# Designing an antibody against a DUF2203 protein

An aspartate on a helix sits at the heart of this binding site, with a glutamate beside it and nonpolar side chains nearby. It belongs to the target, a DUF2203 domain-containing protein from a Candidatus Diapherotrites archaeon. The binder is an antibody Fv. Nothing here is measured: structures and effects on binding are all computed.

Target sequence: MTRRYFTLAEAQRALPKVKLHLEKLMALQDEVIALSGVKVHAEQMDLTAHVLAININKRFHELSFKYYAELEAVTKLGVHIKDVSQGIVDFYSKLGEKDIMLCWQFDEPAILHYHTEEDGFEGRKPIQELNQKLAEEIRSLL

Starting design: VH: QVQLVQSGAEVKKPGASVKVSCKASGYSDHYRPMHWVRQAPGQRPEWMGWIGALLLFSKYSQKFQDRVNLTRDTSASTVFMELINLRFEDTAIYYCIRRYLGFPWGQGTLVTVSS VL: EIVLTQSPLSLPVTLGQPASISCRSSQDVLPKNGNNSFNWFQQRPGQSPRRLIYKISNRDSGVPDRFSGSGSGTDFTLRISRVEAEDIGVYYCMQSKQLPLTFGQGTRLEIK

This is the structural model for those sequences.
């Protein structure tokens, strides 16, 4: 799948759909964790225990399928989920020829930060600095 | 930020029951799995159970499974923890916890069991 | 059930000095596949616990950089490079790899 690049405006418009999928991913991940590690051994099992074990496995796979369906939906939008539990999402964008990430964390009202791949979420900067850096780069070409 | 707001402190007699509410304030009213823990005076937090949002199932600690019930009122964005047959050792602060976005805890609900 | 054992349980420290808290788990608690499986919490007197560190070494938003986490597998450490008066409280490790969620016994940090 080729990398999709967003303008800030395109990323802002995509955000409501990304938010809905991310909310579901958070819930599904917690539910999958809730079911993980549950096992019933056959050596101590009657029919009721066997049916229980089958139902637990069936439910685990059902949740896992739903999780990956939501993940696929976000990925097909061209958006990169960096951390489900912290709600961190990156949109690839450009500053001149350089790759940057428009960075959003769940519950922020809009995309207000960016970073390079090297700086990551912890090194993200206000979006207002993009305009300053673009102006500086244009001047340097003159 | 999601804020978890719990119902107020309660004083109960042994053998009674208590029902503590937890409401998420903010815009995220959908898909809200919730954990419950309690903390007795001077003790570490102790997990009681969890209630899901999508497939509407719950998981309980073995210690509490016969006495705790977790329910949800989706229309009010509220989760409830009910503990029955209260004992003196159930005196504790009860917390709702959401796993995500910083692992936020409610403000806590003191339940005091005394005769 | 994953058991977490903290040491020390009481930690008197002089202001401005470093502090170190250990946590050992009974089972492997590795942060794989983007999942958060190991956390450090701070509980100040009269308050709900606040998360400091997630995924072993990642500081939460608003947590001072004097706090750091490290470790692997079953052995984990929380470090405070320079203890301040506001750091008084109880510190808990917590595993979130599986249910039940389990906590260490707590380490009470006190100023000498």
């Amino acid at each position: 799948m080729t990398r999709r690049y967003f303008t800030l405006a395109e990323a802002q418009r995509a955000l409501p759909k990304v938010k809905l999928h991310l909310e579901k991913l958070m819930a599904l991940q917690d539910e999958v964790i809730a079911l993980s590690g549950v096992k019933v051994h056959a050596e101590q099992m009657d029919l009721t225990a066997h049916v229980l074990a089958i139902n637990i496995n069936k439910r685990f796979h059902e949740l896992s399928f739903k999780y990956y369906a939501e993940l696929e939906a976000v990925t097909k939008l061209g958006v990169h989920i960096k951390d489900v539990s912290q709600g961190i999402v990156d949109f690839y964008s450009k500053l001149g020829e350089k790759d940057i990430m428009l960075c959003w964390q769940f519950d922020e009202p809009a995309i207000l930060h960016y970073h390079t791949e090297e700086d990551g979420f912890e090194g993200r900067k206000p979006i207002q600095e993009l305009n300053q850096k673009l102006a500086e780069e244009i001047r340097s070409l003159l | 930020q999601v804020q978890l707001v719990q119902s107020g402190a309660e004083v109960k007699k042994p053998g009674a029951s208590v029902k503590v509410s937890c409401k998420a304030s903010g815009y995220s009213d959908h898909y809200r799995p919730m954990h419950w823990v309690r903390q007795a005076p001077g003790q570490r937090p102790e997990w009681m159970g969890w209630i899901g949002a999508l497939l509407l199932f719950s998981k309980y600690s073995q210690k509490f499974q016969d006495r705790v019930n977790l329910t949800r009122d989706t229309s009010a964005s509220t989760v409830f923890m009910e503990l029955i047959n209260l004992r003196f050792e159930d005196t504790a602060i009860y917390y709702c916890i959401r796993r995500y976005l910083g692992f936020p805890w409610g403000q806590g609900t003191l339940v005091t069991v005394s005769s | 059930e994953i058991v977490l054992t903290q040491s020390p349980l009481s930690l008197p420290v002089t202001l401005g000095q470093p502090a170190s808290i250990s946590c050992r788990s009974s089972q492997d608690v590795l942060p794989k596949n983007g999942n958060n499986s190991f956390n450090w919490f701070q509980q100040r007197p009269g308050q709900s616990p606040r998360r400091l560190i997630y995924k072993i070494s990642n500081r939460d938003s608003g947590v001072p950089d004097r706090f750091s986490g490290s470790g692997s597998g079953t052995d984990f450490t929380l470090r405070i490079s320079r203890v301040e008066a506001e750091d008084i409280g109880v510190y808990y490790c917590m595993q979130s790899k599986q249910l039940p969620l389990t906590f260490g016994q707590g380490t009470r940090l006190e100023i000498k």

Binder residues are marked heavy or light and numbered sequentially along each chain. Unmarked residues, such as that aspartate, D30, are the target's. Each round alters the template, meaning the best design so far.

## Round 1: heavy R99S/L101I

Q: In CDR-H3, heavy R99 rests against D30, while heavy L101 touches M26 and F106 and shares a backbone hydrogen bond with S85. How would you describe the impact of heavy R99S/L101I on binding?

A: Negligible, most likely, so the template stays. The serine hydrogen-bonds to D30, and the isoleucine meets M26, Q86 and Q105. Losing the S85 bond and the bond from heavy W50 to D30 may offset these gains.

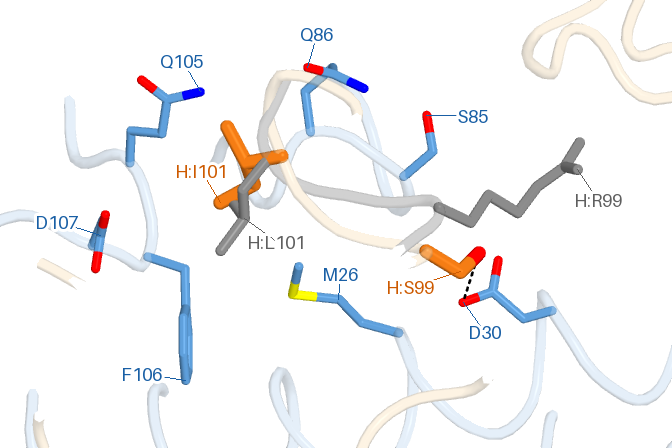
Heavy R99S/L101I near M26, D30 and Q86, with old side chains gray, new ones orange and target residues blue. These views use one predicted model apiece and draw its polar contacts as dashes; the text goes by what most predictions agree on, which may be fewer bonds.

## Round 2: heavy S28N/W50T

Q: Heavy S28 in CDR-H1 hydrogen-bonds to E23. Heavy W50 in CDR-H2 bonds to D30 and covers D30, E31 and A34. With heavy S28N/W50T, would binding suffer?

A: Yes, predicted binding suffers, and the pair is dropped. No reliable structure emerges, but threonine may be too small to replace the tryptophan ring.

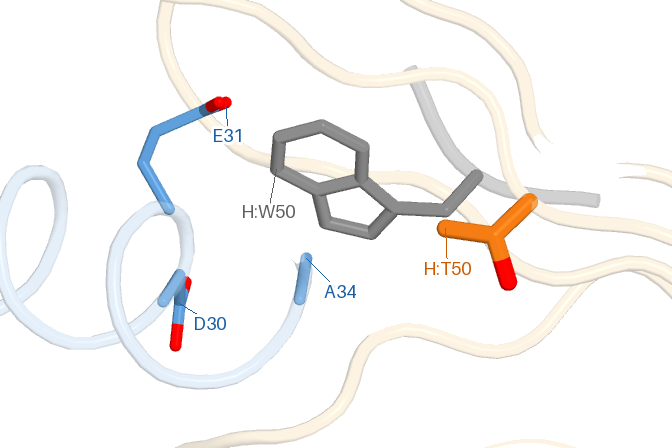
Heavy W50T beside D30, E31 and A34.

## Round 3: heavy Y27I/A53L and light N35R

Q: Heavy Y27 touches K19, the heavy A53 backbone bonds to E31, and light N35 in CDR-L1 bonds to Q29. Does heavy Y27I/A53L with light N35R hurt binding?

A: Yes, it is predicted to hurt, and the template stands. The pose is uncertain, though the larger leucine and arginine could crowd the target helix.

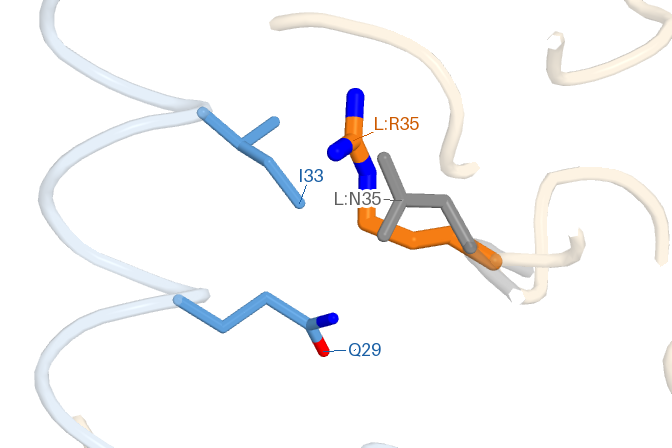
Light N35R near Q29 and I33.

## Round 4: light N35S/Y54H

Q: Light N35 bonds to Q29, and framework residue light Y54 leans on Q86. What impact would light N35S/Y54H have?

A: Negative, most likely, so neither is kept. Both side chains shrink and might fall short of their partners, but there is no dependable structure to check.

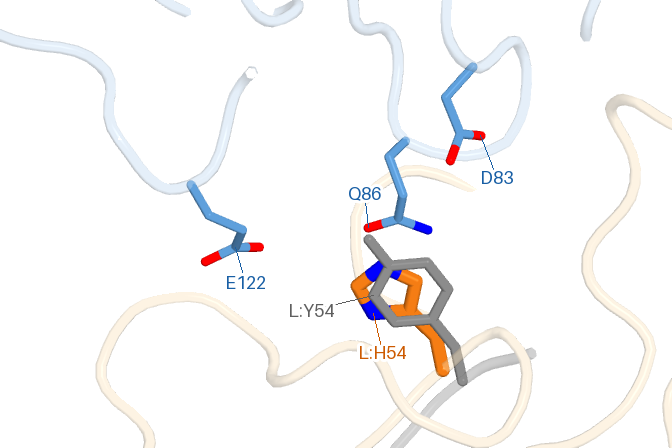
Light Y54H with D83, Q86 and E122.

## Round 5: heavy Y31E and light D60H

Q: Heavy Y31 lies against E23 and K24, while light D60 in CDR-L2 grazes Q86. If heavy Y31E and light D60H were made, would binding suffer?

A: Yes, modelled binding weakens, and the template is unchanged. The new contacts are unresolved. One possibility is repulsion between the added glutamate and E23.

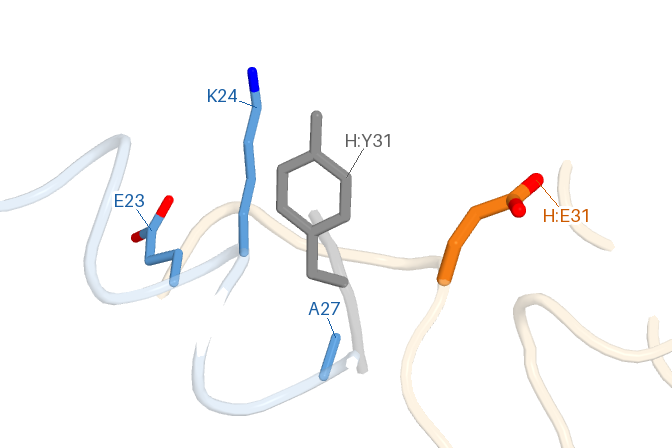
Heavy Y31E near E23, K24 and A27.

## Round 6: heavy Y100G/L101I and light G34K

Q: Heavy Y100 hydrogen-bonds to Q29 and the backbones of M26 and D30, and also touches S85. Heavy L101 contacts M26, S85 and F106, while light G34 has no lasting partner. Does heavy Y100G/L101I with light G34K hurt binding?

A: No, it is predicted to help, and this becomes the template. The glycine only brushes S85 and Q86, the isoleucine meets M26 and Q86, and the lysine stays free. Heavy R32 now forms a salt bridge with D30 as heavy W50 lets go of it, and heavy K59 reaches V38. Removing the bulky tyrosine may let the loops resettle around D30, although no substitution is tested alone.

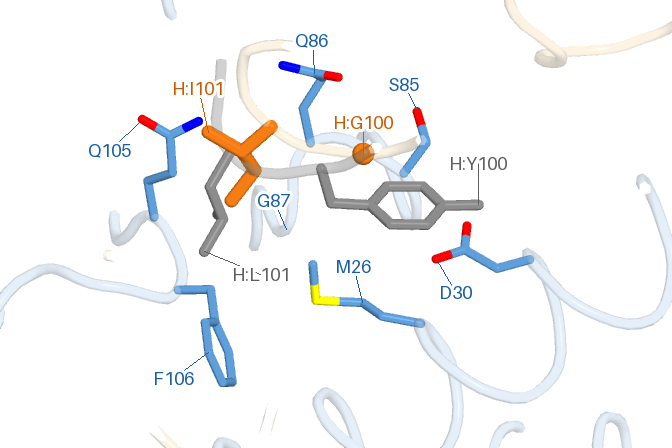
Heavy Y100G/L101I among M26, D30, S85 and Q86.

## Round 7: heavy S28T/I101R and light K55R

Q: Heavy S28 bonds to E23, heavy I101 sits against M26 and Q86, and light K55 forms a salt bridge with D83. How would heavy S28T/I101R with light K55R affect binding?

A: Very negatively, most likely, and all are discarded. With no trustworthy pose, one guess is that a long, charged arginine fits poorly beside the nonpolar M26.

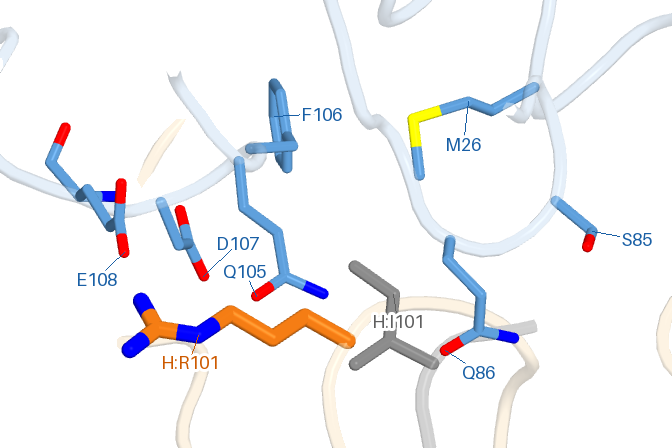
Heavy I101R near M26, Q86 and F106.

## Round 8: heavy S28G/R32Y

Q: Heavy S28 bonds to E23, and heavy R32 lies along M26 and A27 while pairing with D30. Would binding suffer with heavy S28G/R32Y?

A: Yes, predicted binding falls sharply, so the template holds. The structure is uncertain, but tyrosine cannot form the salt bridge and glycine has no hydroxyl for E23. Either loss could matter.

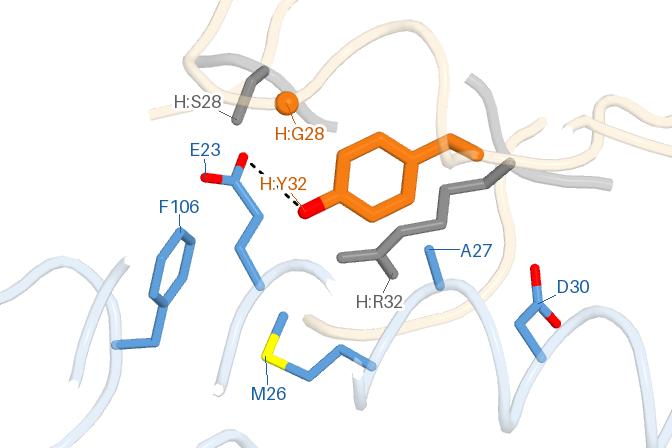
Heavy S28G/R32Y with E23, M26, A27 and D30.

## Round 9: heavy L55Y and light N58W

Q: Heavy L55 in CDR-H2 touches R59 and L63, and its backbone bonds to E31. Light N58 skims E122. Do heavy L55Y and light N58W hurt binding?

A: Yes, they are expected to hurt, and neither carries forward. The large rings may be hard to accommodate, though their placement is unknown.

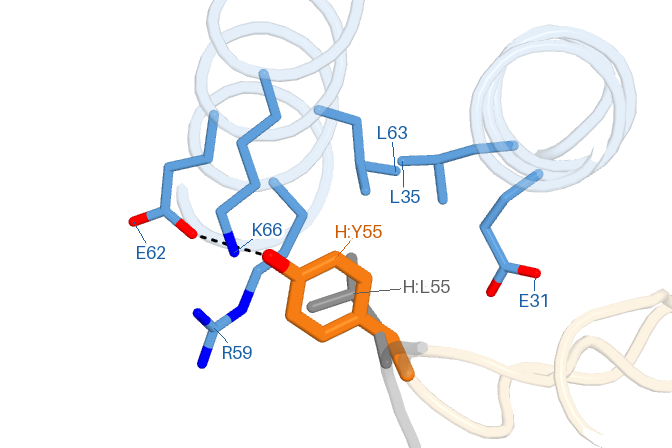
Heavy L55Y near E31, L35, R59 and L63.

## Round 10: heavy R99Y/G102S and light L99T

Q: In this template, heavy R99 rests on I33, heavy G102 just reaches Q86, and light L99 in CDR-L3 touches G37. What is the impact of heavy R99Y/G102S with light L99T?

A: Strongly negative, most likely, so the template remains. No reliable contacts explain the drop. A rigid ring or the loss of a flexible glycine might distort CDR-H3.

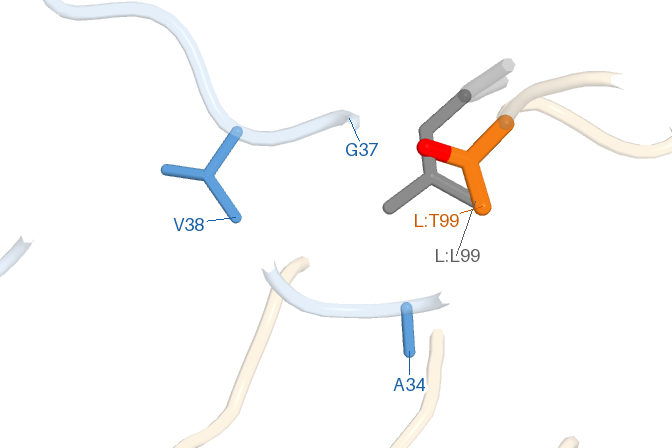
Light L99T beside A34, G37 and V38.

## Round 11: heavy L55I and light N35V

Q: Heavy L55 contacts E31, R59 and L63, and light N35 now lies against I33. If heavy L55I and light N35V were made, would binding suffer?

A: No, predicted binding actually improves, and both enter the template. The isoleucine keeps the old contacts and adds packing against E31 and L35, while the valine stays on I33. Either may offer a better match to the target's nonpolar side chains.

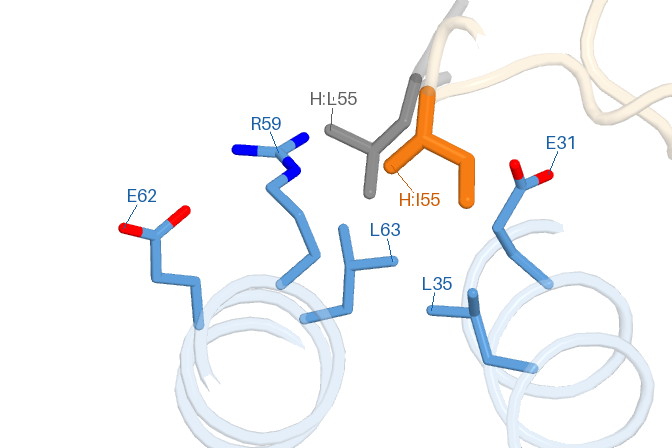
Heavy L55I near E31, L35, R59 and L63.

## Round 12: light N33Y/Q98Y

Q: Light N33 in CDR-L1 makes no stable contact, and light Q98 in CDR-L3 grazes K39. Does light N33Y/Q98Y hurt binding?

A: No, computed binding is essentially unchanged, and the template stays. Neither tyrosine settles on the target, which probably explains why.

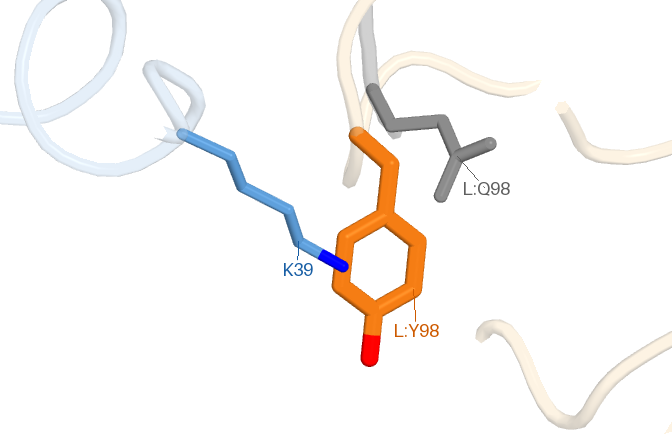
Light Q98Y with K39.

## Round 13: heavy P33L/R99T

Q: Heavy P33 in CDR-H1 sits against D30, E31 and A34, and heavy R99 against I33. How would you describe the impact of heavy P33L/R99T?

A: Strongly positive, most likely, giving a new template. The leucine covers D30 and E31, while the threonine only brushes D30. Farther away, heavy I101 gains a backbone bond with S85, heavy Y27 meets D107, and light R59 forms a salt bridge with E122, although some packing at E31, G37 and V38 is lost. These scattered changes suggest that the pair lets the whole Fv seat differently.

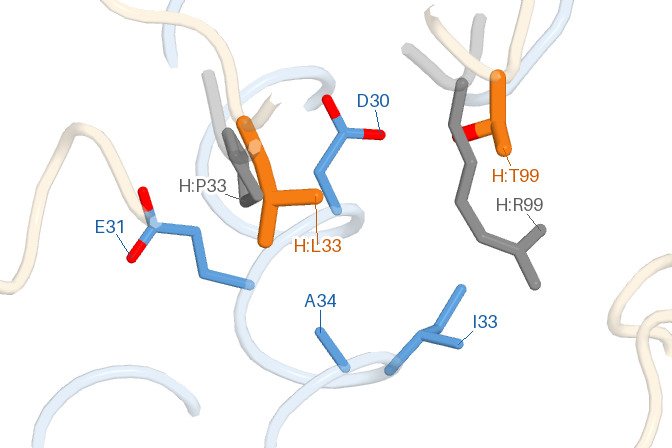
Heavy P33L/R99T beside D30, E31, I33 and A34.

## Round 14: heavy I101L and light Q98Y

Q: Heavy I101 bonds to the S85 backbone and touches Q86 and F106, while light Q98 has no steady partner. Would binding suffer with heavy I101L and light Q98Y?

A: Yes, it is predicted to suffer, and both are dropped. The leucine touches M26, Q86 and F106 but lacks the S85 bond, and the tyrosine skims K39. Light R51 also loses Q86, and light R59 loses E122. Since light Q98Y appears harmless in round 12, the leucine is the likelier cause. It does bond to S85 in the starting design, so its effect seems to depend on its neighbours.

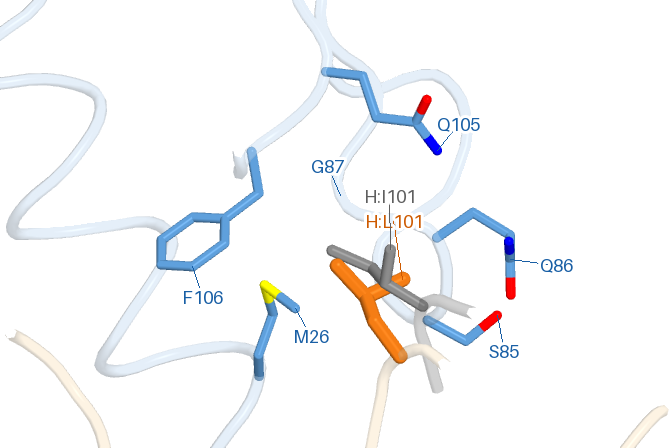
Heavy I101L among M26, S85, Q86 and F106.

## Round 15: heavy L33I/L56P and light V35Y

Q: Heavy L33 covers D30 and E31, heavy L56 has no lasting contact, and light V35 touches I33. Does heavy L33I/L56P with light V35Y hurt binding?

A: Yes, modelled binding declines, and the template stands. The isoleucine keeps the same partners, the proline stays off the target, and the tyrosine adds Q29. Elsewhere, packing at V38, L63 and D107 disappears, perhaps because the proline reshapes CDR-H2 or the tyrosine nudges the Fv aside.

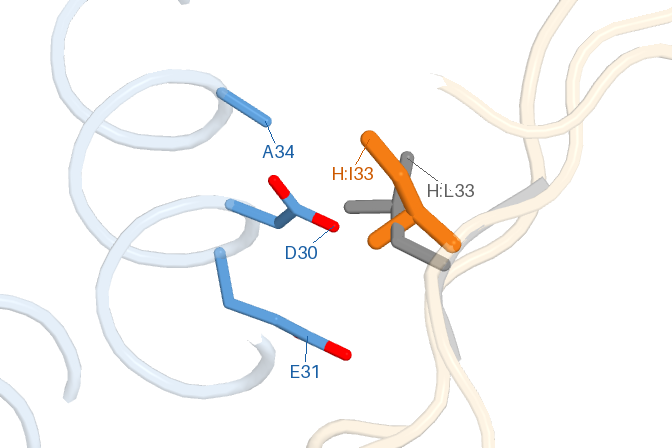
Heavy L33I beside D30, E31 and A34.

## What this target wants

The best design comes from round 13 and carries heavy P33L/L55I/R99T/Y100G/L101I and light G34K/N35V. It is predicted to bind far better than the start, with moderate confidence in its interface.

Final design: VH: QVQLVQSGAEVKKPGASVKVSCKASGYSDHYRLMHWVRQAPGQRPEWMGWIGALILFSKYSQKFQDRVNLTRDTSASTVFMELINLRFEDTAIYYCIRTGIGFPWGQGTLVTVSS VL: EIVLTQSPLSLPVTLGQPASISCRSSQDVLPKNKVNSFNWFQQRPGQSPRRLIYKISNRDSGVPDRFSGSGSGTDFTLRISRVEAEDIGVYYCMQSKQLPLTFGQGTRLEIK

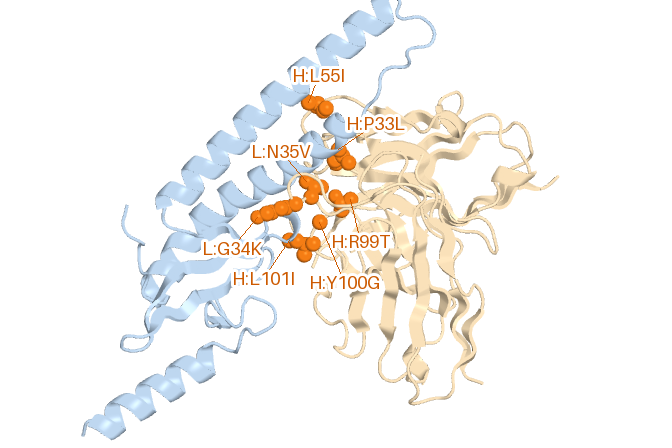
The final complex, with the target pale blue, the binder pale orange and side chains that differ from the start as orange spheres.

Along the target helix, the predictions favor a positive charge at heavy R32 to pair with D30, and a CDR-H2 backbone that hydrogen-bonds to E31. Around these they favor aliphatic side chains at heavy L33, heavy L54, heavy I55 and light V35, with the ring of heavy W50 over A34.

At S85, Q86 and F106, they favor a compact CDR-H3, with threonine, glycine and isoleucine at heavy positions 99 to 101. Positive charges at light K55 and light R59 complement D83 and E122.

Because the substitutions come in groups, the cautions are tentative. The predictions disfavor designs with tyrosine at heavy 32, 55 or 99, arginine at heavy 101, glutamate at heavy 31, threonine at heavy 50, or a bulky side chain at light 35.